The target is primosomal replication protein N from Betaproteobacteria.

Target sequence: MNNRLQLSAVVIARDSLRYTPAGIAAVEFELEHRSTQTEADAARLVQLNLQAISFGAVALQVMALPLGAPSGEPGQQIQFEGFLAPARKGARLSVFHVTAVLGEPAAS

Starting nanobody, numbered sequentially along the chain: DVQLVESGGGLVQAGGSLRVSCAASGRTFDVLRMGWFRQAPGKEREFVAAILWSFELMYYADSVKGRFTISRDSAKNTVYLQMNSLKPEDTAVYYCAALTSSPVPGYYLAKNYDYWGQGTQVTVSS

Co-folded model of the target and the binder:
């Protein structure tokens, strides 16, 4: 069953790096996405703030990313990949579990 | 709605230990992070410790690292603060706090917590 989300976003806030009881690196962070989408032949401006968490090597990658302004400019967004899960078993709020940092397109 | 009830406060000698508890009730599945803050007379409320419920990511103020331990019991929806090597400077009312809305970064900021307990007094005598 697929649960795969890709999102271009700026990291606008990040807590300090921590470790789970099993010793796995972890970081909580906040993403801001801005875009224009087409839906039912109409343009829609989208600004989205999303709670995210990463573990292991990806958490270390996230810690190395620049912090952006909350209003993030186009072209400053980085591609993230992961899955959505409840913030806690039974919670209504979802958190984006980022499992890969895909980066920016290469300049040609 | 979430209700928080602290317990376990009291009087203890310097160098001693004490464990305070915070039981959450109500819409407990909405509780994403729980924290402990404290306030001494004439001082501002300060951060002590926090735990992210799902992954047990634990955070401590520098003044308590190595002495205090936060933990949780998922079956009871309860967090604990084990306080060891207590000093007179630890004397305060200890407040439990819960975050139920967006789990934003900033675990040390009281303004990021939605619900608060009534507090439990901890007094450390010399």
């Amino acid at each position: 069953m697929n649960n795969r989300l890709q999102l271009s976003a700026v990291v606008i806030a990040r807590d300090s790096l921590r470790y789970t009881p099993a010793g796995i690196a972890a970081v909580e962070f906040e993403l801001e996405h801005r875009s224009t989408q087409t839906e039912a032949d109409a343009a829609r401006l989208v600004q989205l703030n999303l709670q995210a968490i990463s573990f292991g090597a990806v958490a270390l990658q996230v810690m190395a990313l620049p912090l952006g302004a909350p209003s993030g400019e186009p072209g400053q967004q980085i591609q993230f990949e992961g899955f959505l899960a409840p913030a806690r078993k039974g919670a209504r709020l979802s958190v984006f579990h980022v499992t890969a940092v895909l980066g920016e397109p290469a300049a040609s | 709605d979430v209700q928080l009830v602290e317990s376990g406060g009291g009087l203890v000698q310097a160098g001693g230990s004490l464990r305070v508890s915070c039981a959450a009730s109500g819409r407990t599945f909405d509780v994403l992070r729980m924290g402990w803050f404290r306030q001494a007379p004439g001082k501002e409320r300060e951060f002590v410790a926090a735990i992210l419920w799902s992954f047990e990511l634990m955070y401590y103020a520098d003044s308590v690292k190595g002495r205090f331990t936060i933990s949780r019991d998922s079956a009871k929806n309860t967090v604990y603060l084990q306080m060891n090597s207590l000093k007179p400077e630890d004397t305060a009312v200890y407040y439990c706090a819960a975050l139920t809305s967006s789990p934003v970064p900033g675990y040390y900021l009281a303004k990021n917590y939605d619900y608060w307990g009534q507090g439990t007094q901890v007094t450390v005598s010399s």

All structures and effects described here come from a structural model, so they are plausible predictions that no experiment has checked.

The first design puts glycine in place of Leu57, a CDR2 residue that rests on the target's Thr20 and Ala26. Computed binding drops sharply, and the model cannot place the nanobody with confidence. Glycine removes the side chain and loosens the backbone, and either could undermine this contact. The starting sequence remains the working design.

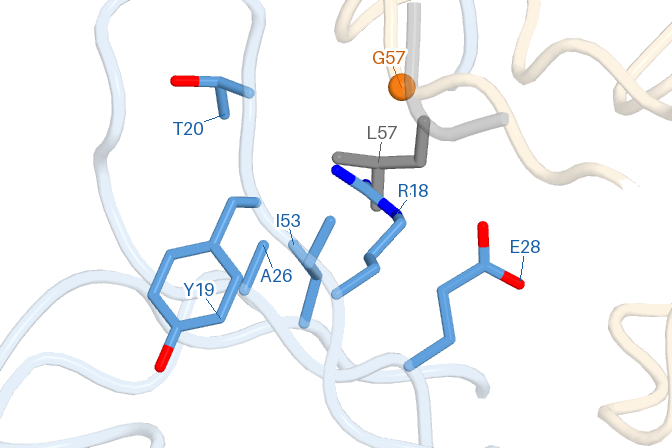
Glycine in place of Leu57 near the target's Thr20 and Ala26, with the old side chain gray, the new residue orange and target residues blue. In every panel, a dashed line is a polar contact in that particular model; a bond that most other predictions lack is treated as absent in the text.

Next comes serine in place of Phe29, which sits in CDR1 against the target's Gly90. This is predicted to boost binding, and it becomes the working design. Ser29 still touches Gly90, while the binder's Leu32 reaches target Leu93 and the backbone of its Met58 hydrogen-bonds to target Arg18, although Arg33 loses its salt bridge to target Asp15. A small polar residue may sit more easily against this target loop, letting the nanobody settle differently.

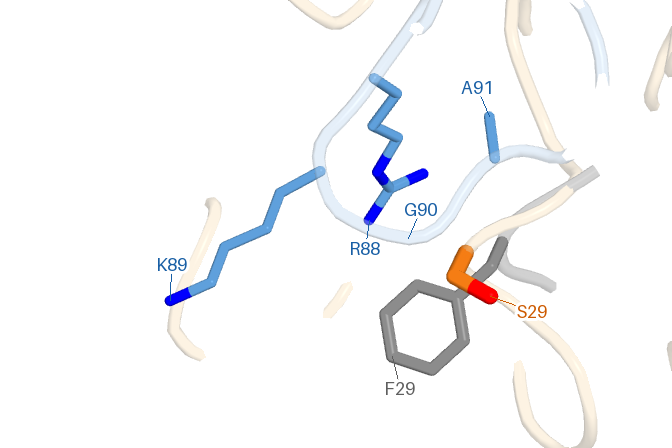
Serine in place of Phe29, beside the target's Arg88, Lys89, Gly90 and Ala91.

In CDR3, Tyr107 lies against the target's Asp15 and hydrogen-bonds to it. With leucine in its place, computed binding goes down. Leu107 hardly reaches Asp15, and binder Leu32 slips off target Leu93. An aliphatic side chain is probably a poorer neighbor for a carboxylate than tyrosine's ring and hydroxyl. Tyr107 stays.

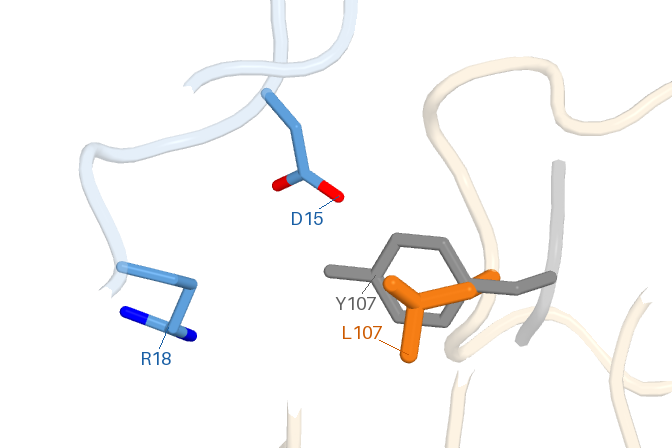
Leucine in place of Tyr107, with the target's Asp15 and Arg18.

The binder's Phe55, in CDR2, covers a patch of strand residues on the target: Ile53, Phe55 and His97. Isoleucine in its place is predicted to diminish binding and is not kept. Of that patch, Ile55 touches only the target's Phe55, which suggests that spanning it takes a broad ring as well as hydrophobicity.

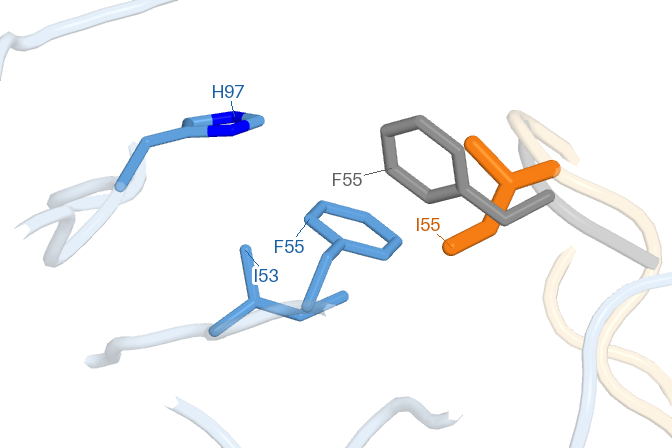
Isoleucine in place of the binder's Phe55, facing the target's Ile53, Phe55 and His97.

Another design has glycine in place of Ser101, a CDR3 residue with no consistent target contact. Computed binding falls, so the serine stays. Gly101 only grazes target Leu93. The binder's Pro103 and Pro105 gain contacts, while its Leu32 and Val104 lose some. Serine may help hold the loop's shape, though the contacts give no clear explanation.

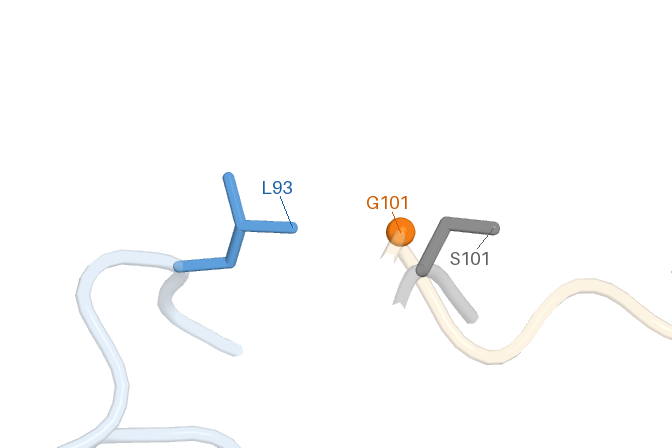
Glycine in place of Ser101, near the target's Leu93.

Three mutations then come together: phenylalanine in place of Ser29, isoleucine in place of Val31 and proline in place of Met58. Ser29 touches target Gly90, and the backbones of Val31 and Met58 hydrogen-bond to target Arg88 and Arg18, respectively. The combination is predicted to diminish binding greatly, leaving no reliable pose, and is dropped. Phe29 restores a less favorable residue, and proline lacks an amide hydrogen and restricts the backbone, but the loss cannot be assigned to one mutation.

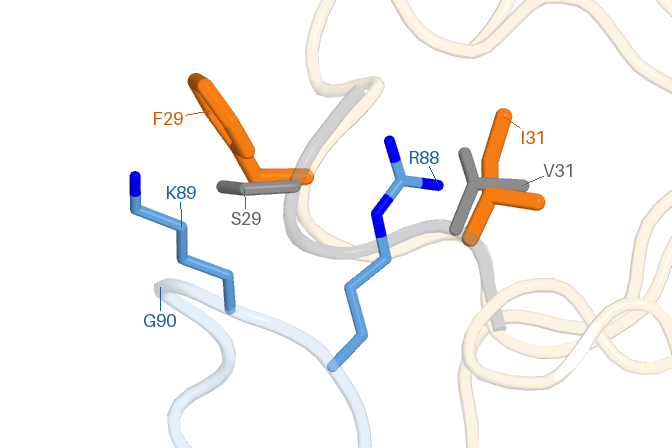
Phenylalanine in place of Ser29 and isoleucine in place of Val31, by the target's Arg88, Lys89 and Gly90.

The following design has glutamate in place of Ser54, tyrosine in place of Phe55 and leucine in place of Val104. Ser54, in CDR2, hydrogen-bonds to the backbone of target Ala87, Phe55 covers the patch described above, and Val104, in CDR3, touches target Arg14, Asp15 and Glu28. Computed binding goes up, and all three enter the working design. Glu54 lies against target Arg88, whose charge it complements. Tyr55 keeps the ring contacts and adds a hydrogen bond to target His97, and Leu104 rests on target Glu28 and Phe29. Any of these could contribute.

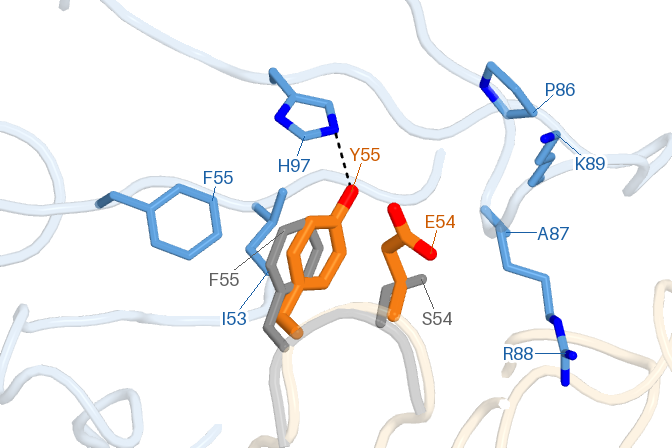
Tyrosine in place of Phe55 and glutamate in place of Ser54, with the target's Ile53, Phe55, Ala87, Arg88 and His97.

Tyrosine in place of Asp30 is then combined with alanine in place of both Leu32 and Leu104. In CDR1, Asp30 brushes target Arg92 and Leu32 sits on target Ala87 and Leu93, while Leu104 has the contacts just described. Computed binding falls steeply, and none is retained. Tyr30 meets target Ala91, but both alanines make only glancing contact, and binder Tyr107 loses hydrogen bonds to target Asp15 and Arg18. Lost leucine packing is a plausible cause, though the Asp30 mutation may share in it.

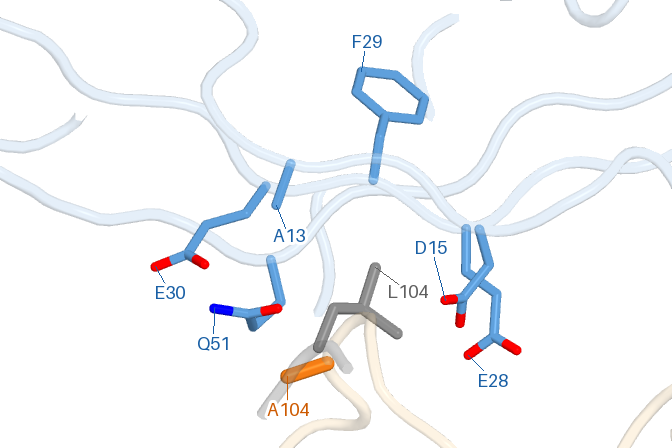
Alanine in place of Leu104, near the target's Asp15, Glu28, Phe29 and Gln51.

Leu57, still resting on target Thr20 and Ala26, is next replaced by tyrosine. This is predicted to diminish binding severely, and the model finds no dependable arrangement for the complex. Since glycine fared similarly, the site seems to need a medium-sized side chain, with a ring perhaps too bulky. Leucine stays.

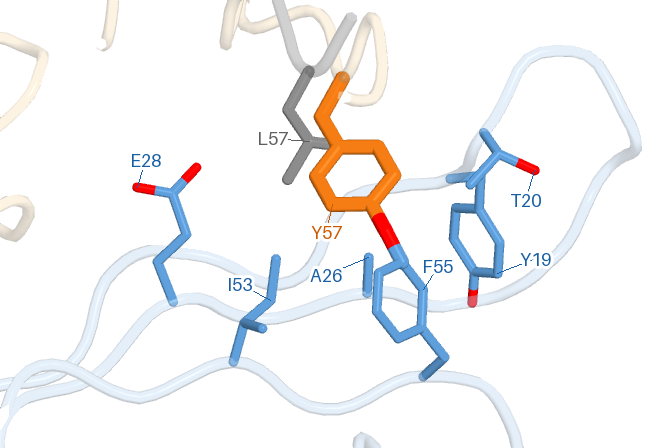
Tyrosine in place of Leu57, near the target's Thr20, Ala26 and Glu28.

Threonine in place of Pro105 alters a CDR3 residue that has no stable target contact in the working design. Computed binding rises, and the mutation is carried forward. Thr105 nestles among target Ala13, Asp15, Phe29 and Glu30, hydrogen-bonding to Glu30. Its neighbor Leu104 shifts toward target Leu93 and makes a backbone hydrogen bond to target Gln51, while binder Ser102 loses its own bond to Gln51. Threonine likely suits this mixed surface by offering a methyl for packing and a hydroxyl for the carboxylate.

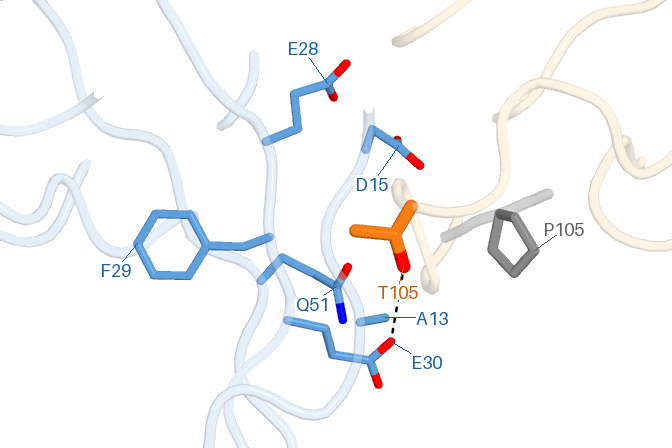
Threonine in place of Pro105, among the target's Ala13, Asp15, Phe29 and Glu30.

Trp53, in CDR2, lies against the target's Arg88. Phenylalanine in its place is predicted to diminish binding markedly, so tryptophan remains. The smaller ring scarcely meets Arg88, and the binder's Ser29 and Leu57 also lose contacts. The wide, electron-rich indole is probably the better partner for arginine.

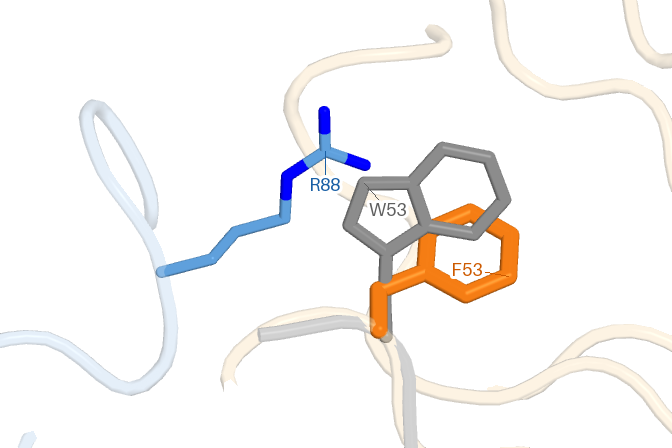
Phenylalanine in place of Trp53, beside the target's Arg88.

Its neighbor Leu52 leans on the target's Glu28. With isoleucine in place of Leu52, computed binding goes far down, and the mutation is discarded. Ile52 still touches Glu28, but binder Arg33 loses its salt bridge to that residue and Tyr55 loses contact with target His97. Branching closer to the backbone may displace the surrounding side chains.

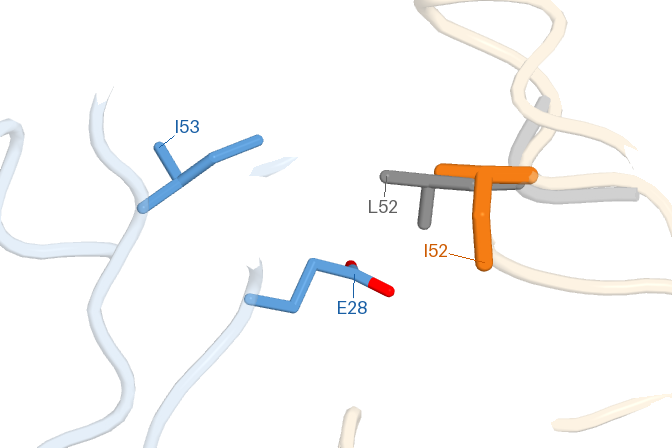
Isoleucine in place of Leu52, with the target's Glu28 and Ile53.

Glutamine in place of Leu52 changes the same contact with target Glu28. Computed binding declines, though less steeply, and leucine is kept. Gln52 makes little contact with Glu28, the Arg33 salt bridge again disappears, and the binder's Asn77 and Thr105 lose hydrogen bonds to target Arg88 and Glu30. Both variants suggest that leucine's particular shape supports the network around Glu28.

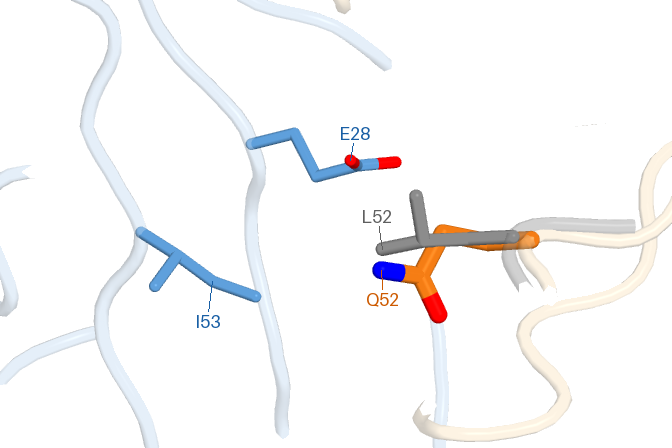
Glutamine in place of Leu52, with the target's Glu28 and Ile53.

Back in CDR1, histidine in place of Arg27 removes a positive charge that lies against the target's positive Arg92. Computed binding is essentially unchanged, and the working design keeps arginine. His27 makes no lasting target contact, so any relief from repulsion may be offset by lost packing, or the position may matter little.

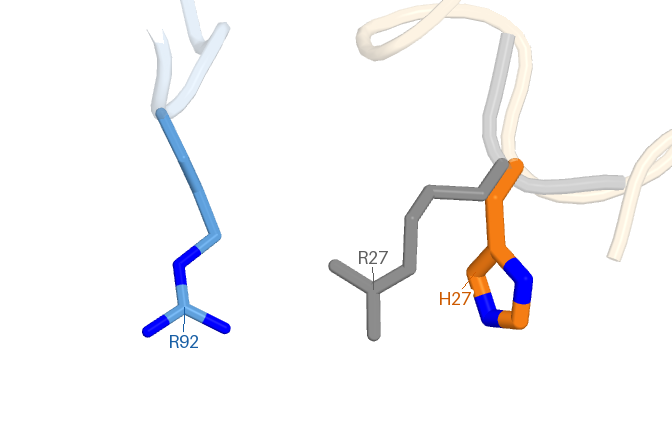
Histidine in place of Arg27, near the target's Arg92.

Another design carries tryptophan in place of Tyr59, glycine in place of Thr105 and isoleucine in place of Tyr107. Tyr59, in CDR2, lies on target Arg18 and hydrogen-bonds to target Glu28, Thr105 bonds to target Glu30, and Tyr107 touches target Asp15. Together they are predicted to diminish binding and are set aside. Trp59 keeps the Arg18 contact without the hydrogen bond, while Gly105 and Ile107 lose steady contact altogether. Each removes a hydroxyl near an acidic residue, a possible common cause, but their effects cannot be separated.

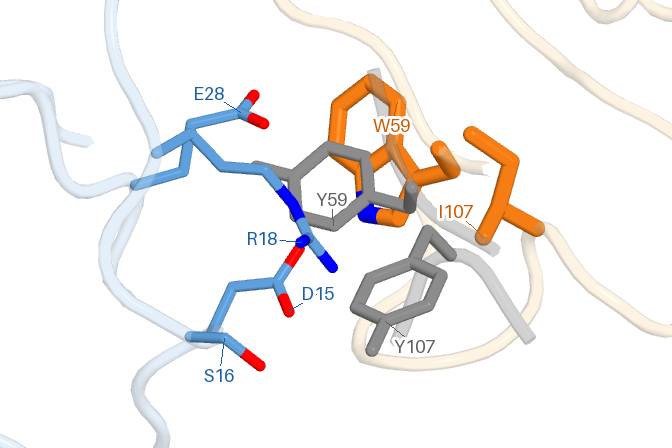
Tryptophan in place of Tyr59 and isoleucine in place of Tyr107, with the target's Asp15, Arg18 and Glu28.

Leucine in place of Tyr107 now returns, in a working design where the tyrosine packs against target Asp15 without a hydrogen bond. Computed binding drops heavily, and tyrosine stays. Leu107 does touch Asp15, but binder Leu57 loses target Arg18 and Glu28, and Leu104 loses its packing on target Gln51. A missing hydrogen bond therefore cannot explain both leucine results, and the ring may also help position the binding loops.

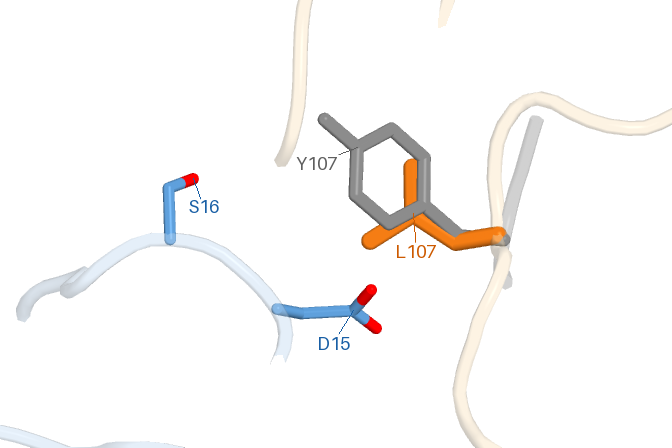
Leucine in place of Tyr107, with the target's Asp15 and Ser16.

Asparagine in place of Ser29 changes the residue touching target Gly90. Computed binding holds about steady, and serine is retained. Asn29 makes the same contact, suggesting that either small polar residue fits.

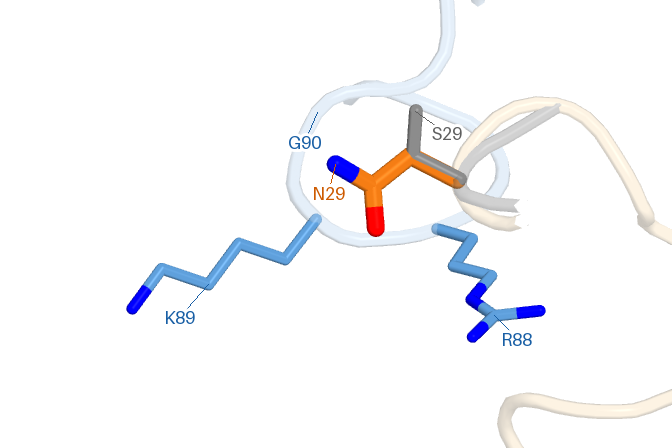
Asparagine in place of Ser29, beside the target's Arg88, Lys89 and Gly90.

The best design overall carries Ser29, Glu54, Tyr55, Leu104 and Thr105. It has a confidently modelled interface and is predicted to bind far better than the start.

Its sequence: DVQLVESGGGLVQAGGSLRVSCAASGRTSDVLRMGWFRQAPGKEREFVAAILWEYELMYYADSVKGRFTISRDSAKNTVYLQMNSLKPEDTAVYYCAALTSSPLTGYYLAKNYDYWGQGTQVTVSS

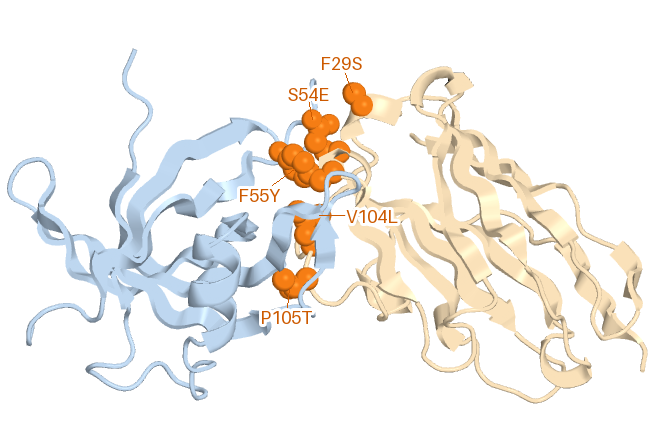
The whole final complex, with the target pale blue, the binder pale orange and side chains that differ from the start as orange spheres.

Against the target's loop from Ala87 to Leu93, the predictions favor a small polar residue at binder position 29 and tryptophan at 53 on target Arg88, which also hydrogen-bonds to the CDR1 backbone and framework Asn77. On the target's strands, they favor an aromatic ring at binder position 55, leucine at 57 over target Thr20 and Ala26, and leucine at 52 beside target Glu28, the partner of binder Arg33 and Tyr59. In CDR3, they favor threonine at 105 for target Glu30 and tyrosine at 107 by target Asp15. The leucines at binder positions 32 and 104 both pack on target Leu93, though neither was changed alone.

The predictions argue against glycine at binder positions 57 and 101, tyrosine at 57, isoleucine or glutamine at 52, a smaller ring at 53, and aliphatic replacements for the rings at 55 and 107. Even substitutions that look conservative can disturb contacts well beyond their own site.